# Mutating a minibinder against a DUF4326 protein

The target is a DUF4326 domain-containing protein. Its binding site consists mostly of loops, where arginines and lysines lie among aromatic and other nonpolar side chains.

Target sequence: MKPVRVQLSRKKGWKLPPNTVSVARPGRWGNPFSVAPDAVPGTPVGTRYTAMPSVAEAVAAYRRWLEASPEGQQLAAQAREALRGKNLSCWCPLDGPCHAEVLLDIANR

Starting minibinder, 71 residues: SPPPLPPFGLTEEELEEYERLQEEFIQLIADNGEEVVPDISPEEYEMMPLPVLRALIRLIKRRVEEEARRQ

All structures are predicted, and each mutation's effect comes from comparing computed interfaces, with nothing measured. Mutations are always in the binder, and each trial modifies the running best, initially the starting design.

## Trial 1: F8Y+A30L+M47I

F8 rests on target P32, R48 and Y49, A30 shares a backbone hydrogen bond with target G13, and M47 lies against target V45 and Y49. The predicted outcome is a loss of affinity. No reliable pose emerges to show why, though leucine may crowd the close backbone approach at position 30.

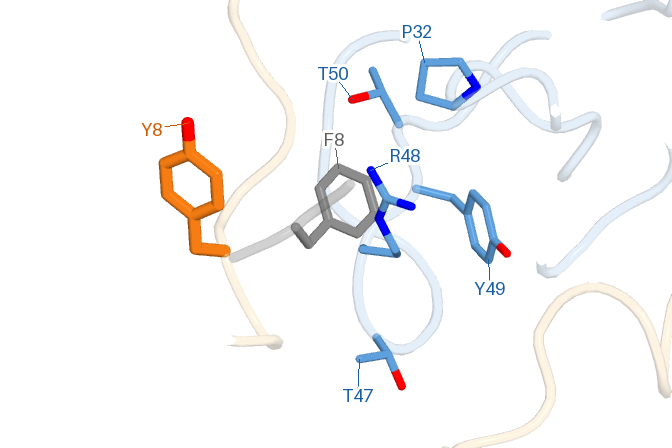
F8Y near target P32, R48 and Y49, with the old side chain gray, the new one orange and target residues blue. Here and below, any dashes link polar atoms that lie close in one sampled model; the text follows the consensus of the predictions, so the two can differ.

## Trial 2: L5I+F8Y+F25R

L5 touches target W65, F8 target P32, R48 and Y49, and F25 target W91. Calculations indicate that these mutations disfavor complex formation. The pose is again uncertain. Arginine may be unwelcome on this positive surface, but its effect is not isolated.

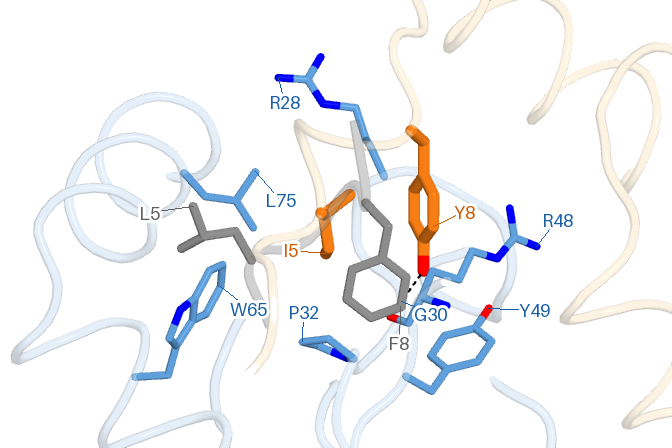
F8Y and L5I near target P32, Y49 and W65.

## Trial 3: P3S+L15W+A30G

P3, in the N-terminal loop, grazes target T50. In helix 1, L15 leans on target R28 and A30 hydrogen-bonds to target G13. The binder is predicted to bind far better and becomes the running best.

W15 covers target G27 as well as R28, while S3 and G30 keep the old contacts. Binder P4 settles onto target P32 and F33, and L5 leaves target W65. The broader ring may help, or glycine may ease the approach to the target backbone.

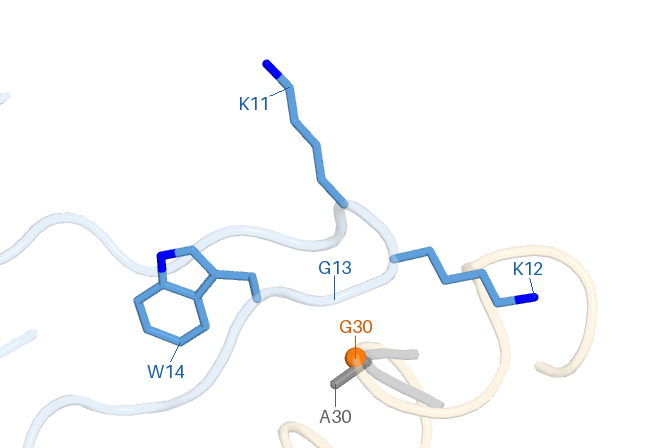
A30G beside target K12, G13 and W14.

## Trial 4: P4F+E23L+F25Y

P4 sits against target P32, F33 and W65. In helix 1, E23 has no stable partner and F25 now rests on target R10. This variant shows a predicted affinity gain and is carried forward.

Y25 hydrogen-bonds to target R10, L23 brushes target L16, and F4 holds no lasting contact. Binder W15 also reaches target R48, and Q22 hydrogen-bonds to target S22. The added hydrogen bonds plausibly contribute, though no single mutation can be credited.

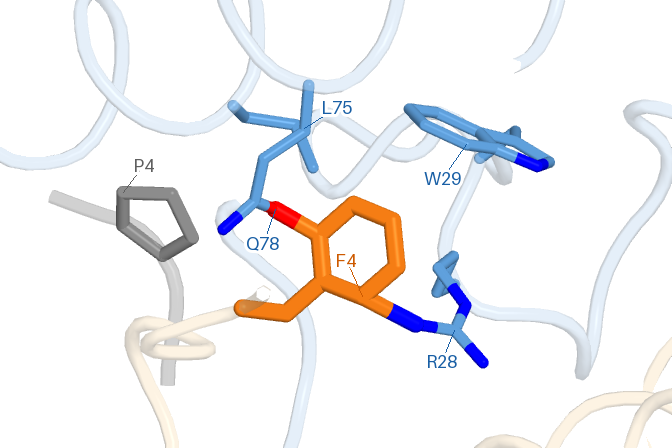
P4F with target R28, W29 and L75, the old binder overlaid on the new pose.

## Trial 5: E19D

E19, in helix 1, engages target R28 through packing, a salt bridge and a hydrogen bond to its backbone. For E19D, the modelled interface binds better, giving a new running best. D19 keeps the same interactions and binder I26 loses target W14, so the contacts do not explain the gain. Perhaps the shorter side chain gives up less freedom on binding.

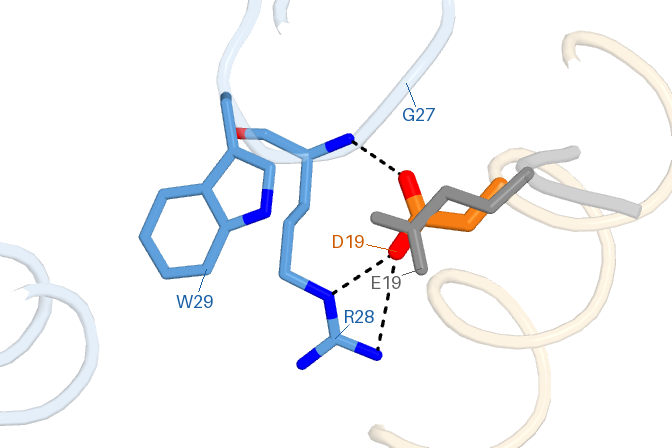
E19D beside target G27, R28 and W29.

## Trial 6: I29A

I29, in helix 1, lies against target R10. The prediction for I29A is a loss of affinity. Alanine still touches that arginine, but binder E34 loses its salt bridge to it, and W15 loses target R48. Isoleucine's bulk may hold the arginine in position for pairing.

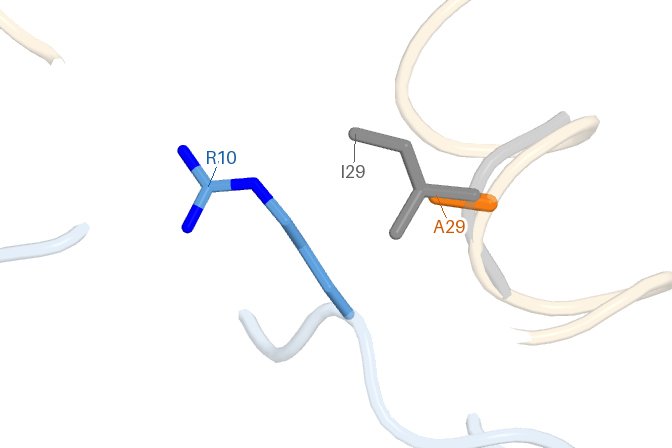
I29A beside target R10.

## Trial 7: L10V+I29A+N32Y

Loop residue L10 has no consistent contact, I29 meets target R10, and N32 skims target K12. Calculations indicate that this combination strongly disfavors the complex. V10 grazes target R48, and A29 and Y32 keep the old contacts, while binder Q22 loses target P26. I29A probably contributes, as it is unfavorable alone, but the larger drop has no clear explanation.

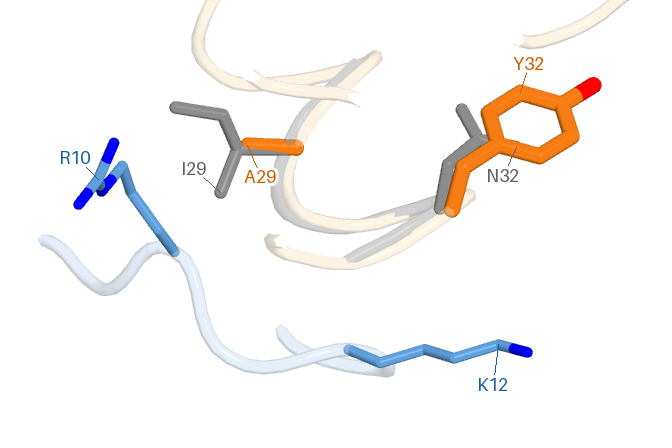
I29A and N32Y near target R10 and K12.

## Trial 8: V37L

V37, in the loop after helix 1, makes only glancing contact with target R10. With leucine, the binder is expected to bind about as well as before, and the running best stays. L37 is equally peripheral, which probably accounts for the tolerance.

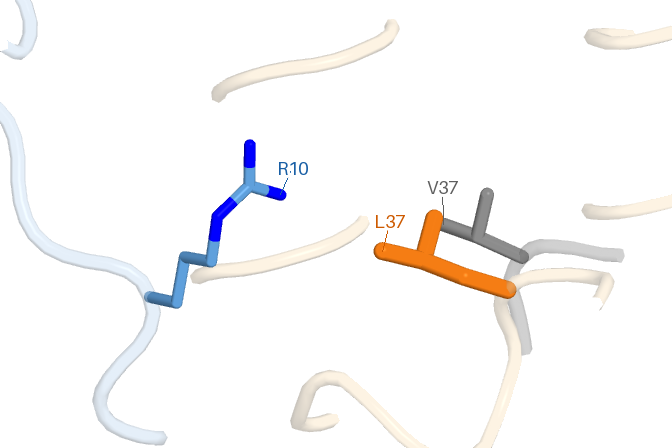
V37L near target R10.

## Trial 9: P6W+Y18L+E46D

P6 brushes target T47 and R48, and Y18 covers target P26. E46, in helix 2, lies against target R25 and Y49, forming a salt bridge with the first and a backbone hydrogen bond to the second. This variant shows a predicted affinity loss.

The pose shifts, with W6 reaching target W65 and L75, and L18 staying on target P26. D46 keeps the salt bridge and hydrogen-bonds to target S34, but loses the backbone bond and the packing against target R25. Aspartate may be too short here, although the other mutations could also move the binder.

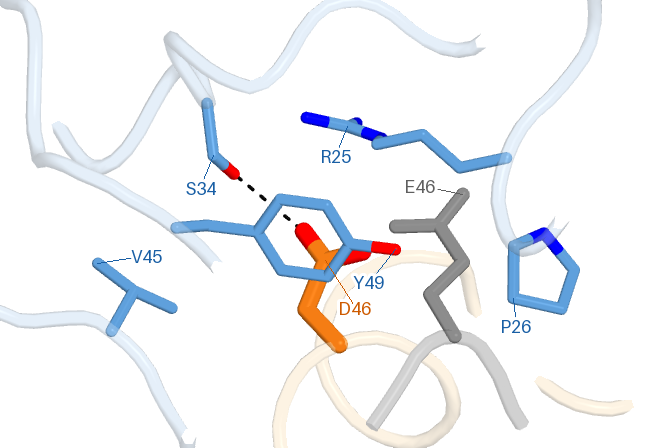
E46D among target R25, S34 and Y49.

## Trial 10: P2R+I26Q+D31S

P2 has no regular partner, I26 nestles against target L8, and D31 forms a salt bridge with target K15. The modelled interface binds worse. R2 remains free, Q26 keeps target L8 while adding W91 and a hydrogen bond to S22, and S31 merely skims target K12. Losing a charge pair and partly burying a polar amide may outweigh the additions.

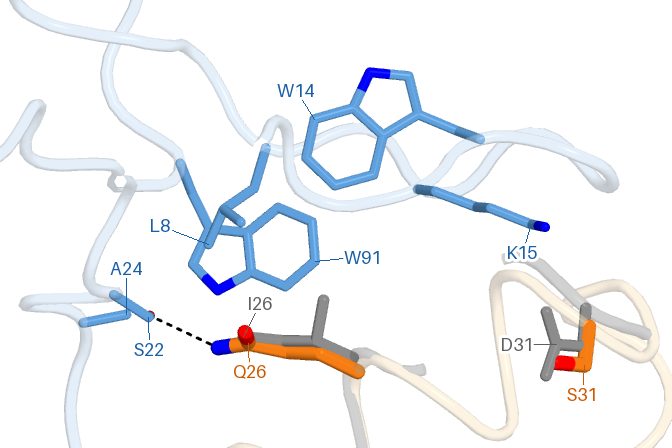
I26Q and D31S near target L8, K15, S22 and W91.

## Trial 11: F4Q+W15A+I29E

F4 grazes target W65, W15 spans target G27, R28 and R48, and I29 meets target R10. The predicted outcome is reduced affinity. Q4 finds no stable partner and A15 retains only target R28. E29 gains a salt bridge to target R10, but binder Y25 loses its hydrogen bond there. That exchange or the reduced packing could be responsible.

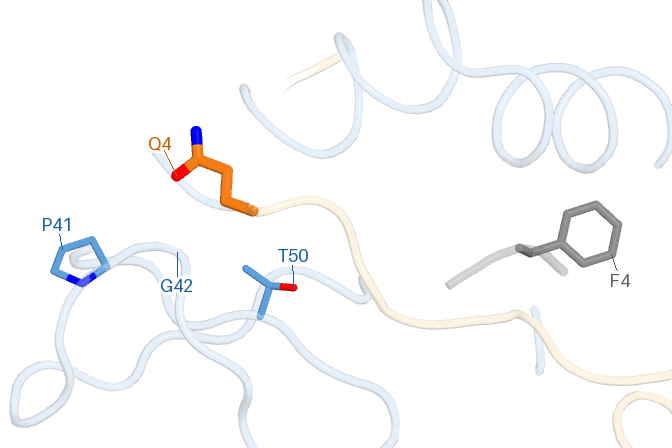
F4Q with target P41, G42 and T50, the old binder overlaid on the new pose.

## Trial 12: F4L+L5E+F8S

F4 and L5 lightly touch target W65, and F8 rests on target T47. Calculations indicate a roughly neutral effect on complex formation, and the mutations are not kept.

L4 meets target G42 and M52. E5 hydrogen-bonds to target W65 and S69 but approaches the like-charged target E71, which S8 just brushes. Gains and losses may cancel, or this loop may contribute little.

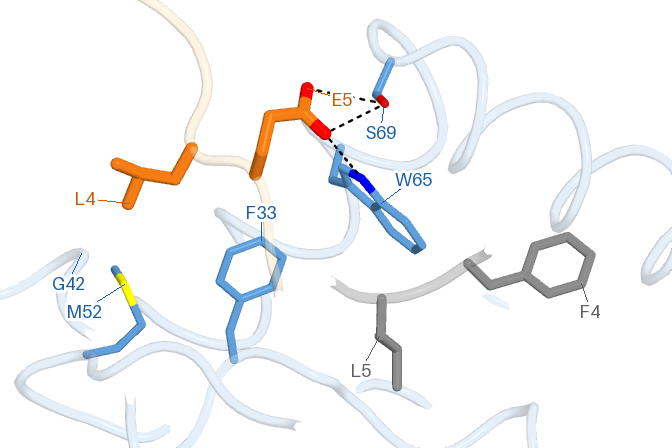
F4L and L5E with target G42, M52, W65 and S69, the old binder overlaid on the new pose.

## Trial 13: D19Y+G30I+G33E

D19 pairs with target R28, G30 hydrogen-bonds to target G13, and G33 skims target K12. The binder ends up with far worse predicted binding. It cannot be placed reliably, so the cause is uncertain. Removing the acid at 19 and adding a branched side chain at 30 are both plausible causes.

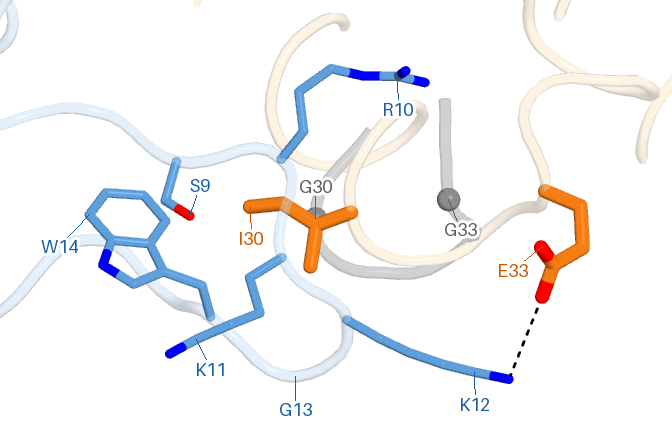
G30I and G33E along target residues S9 to W14.

## Trial 14: F8D+D19E+I29R

F8 contacts target T47, D19 pairs with target R28, and I29 lies on target R10. This variant gives a computed affinity loss.

In a shifted pose, D8 has no steady partner, and E19 bonds to the backbone of target R28 without the salt bridge. R29 bonds to the backbone of target R10, while binder Y25 loses its hydrogen bond. Undoing the favorable E19D probably explains part of the loss.

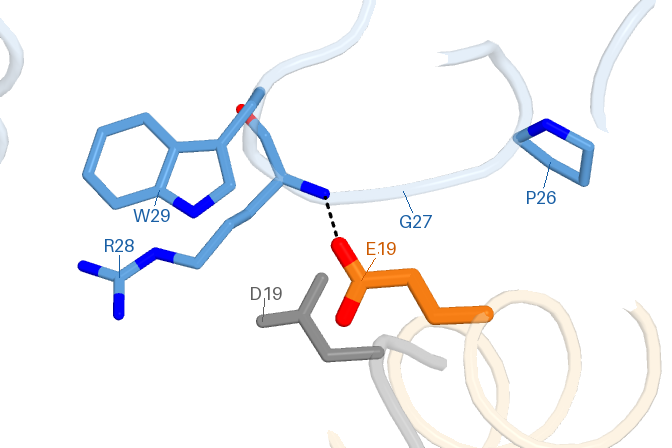
D19E beside target G27 and R28.

## Trial 15: L5Y+Y18W+E46L

L5 grazes target W65, Y18 covers target P26, and E46 engages target R25 and Y49. The interface is predicted to bind far worse. Y5 settles on target W65 and W18 adds target R48. L46 keeps the backbone hydrogen bond and still touches target R25, but cannot form a salt bridge. The missing charge is a likely, though not isolated, cause.

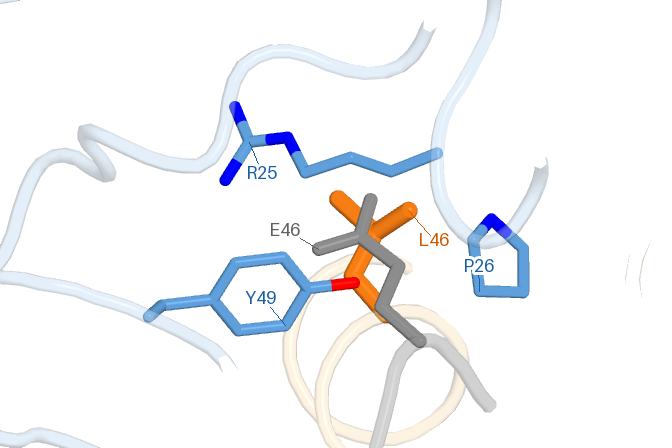
E46L beside target R25, P26 and Y49.

## Trial 16: P42V

P42, in helix 2, has no persistent target contact. The predicted outcome for P42V is a loss of affinity. V42 only brushes target R10, which does not explain the result. Proline's rigidity may help shape this part of the binder.

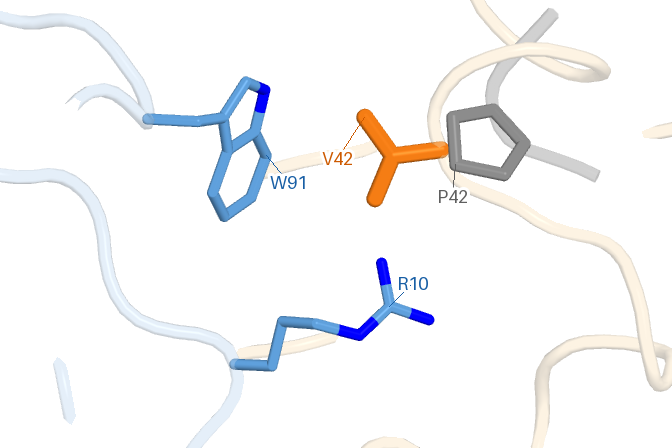
P42V near target R10 and W91.

## Trial 17: W15Q

W15 lies across target G27, R28 and R48. Calculations indicate that W15Q is about neutral toward complex formation, and the running best stays. Q15 retains only target R28, so the ring's wider coverage seems dispensable. This hints that A30G mattered in trial 3, although it is never tested alone.

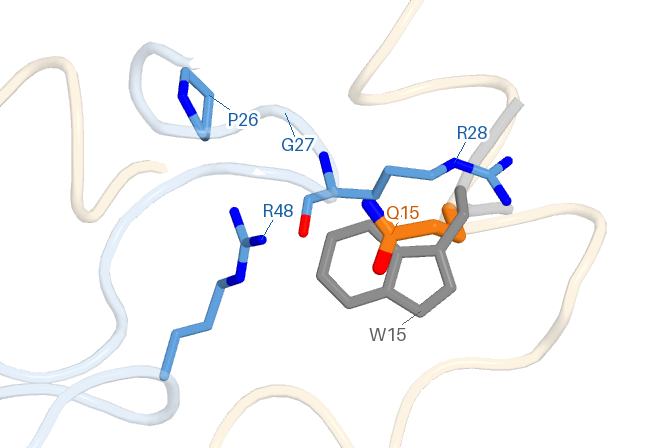
W15Q near target G27, R28 and R48.

## The overall best: P3S+P4F+L15W+E19D+E23L+F25Y+A30G

The best design comes from trial 5 and includes the mutations of trials 3 and 4. Its interface is modelled with confidence, and it is predicted to bind far better than the start.

Final sequence: SPSFLPPFGLTEEEWEEYDRLQLEYIQLIGDNGEEVVPDISPEEYEMMPLPVLRALIRLIKRRVEEEARRQ

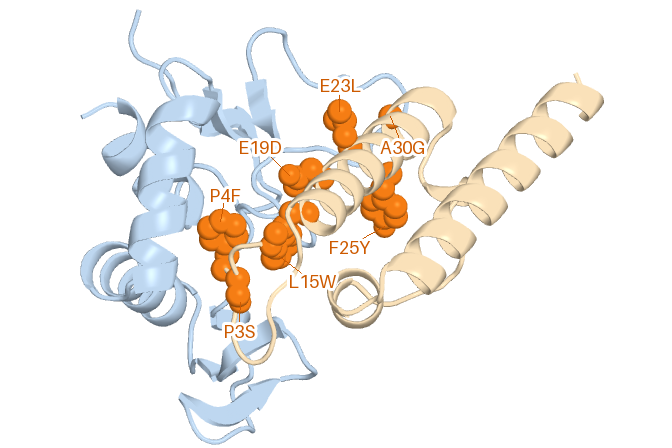
The final complex, with the target pale blue, the binder pale orange and side chains that differ from the start as orange spheres.

## What this target wants from a binder

The predictions favor acids facing the target's basic loops: binder E12 and D19 at target R28, D31 at target K15, E34 at target R10, and E46 at target R25. Length matters too. Aspartate beats glutamate at 19 in a direct comparison, while combined mutations suggest keeping glutamate at 46.

Nonpolar contacts accompany these charge pairs, with I29 on target R10, I26 on target L8, Y18 and Y45 on target P26, and M47 on target V45 and Y49. Of these positions, only 29 is tested alone. The favored design also has hydrogen bonds from Q22 and Y25, and glycine at 30, where the backbone meets target G13. Position 15 accepts glutamine, 37 accepts leucine, and the N-terminal loop tolerates some change.

The predictions argue against shrinking I29 or replacing P42 with valine. Less directly, they disfavor bulky residues at 30 and removal of the acids at 19, 31 and 46, even when new contacts appear elsewhere.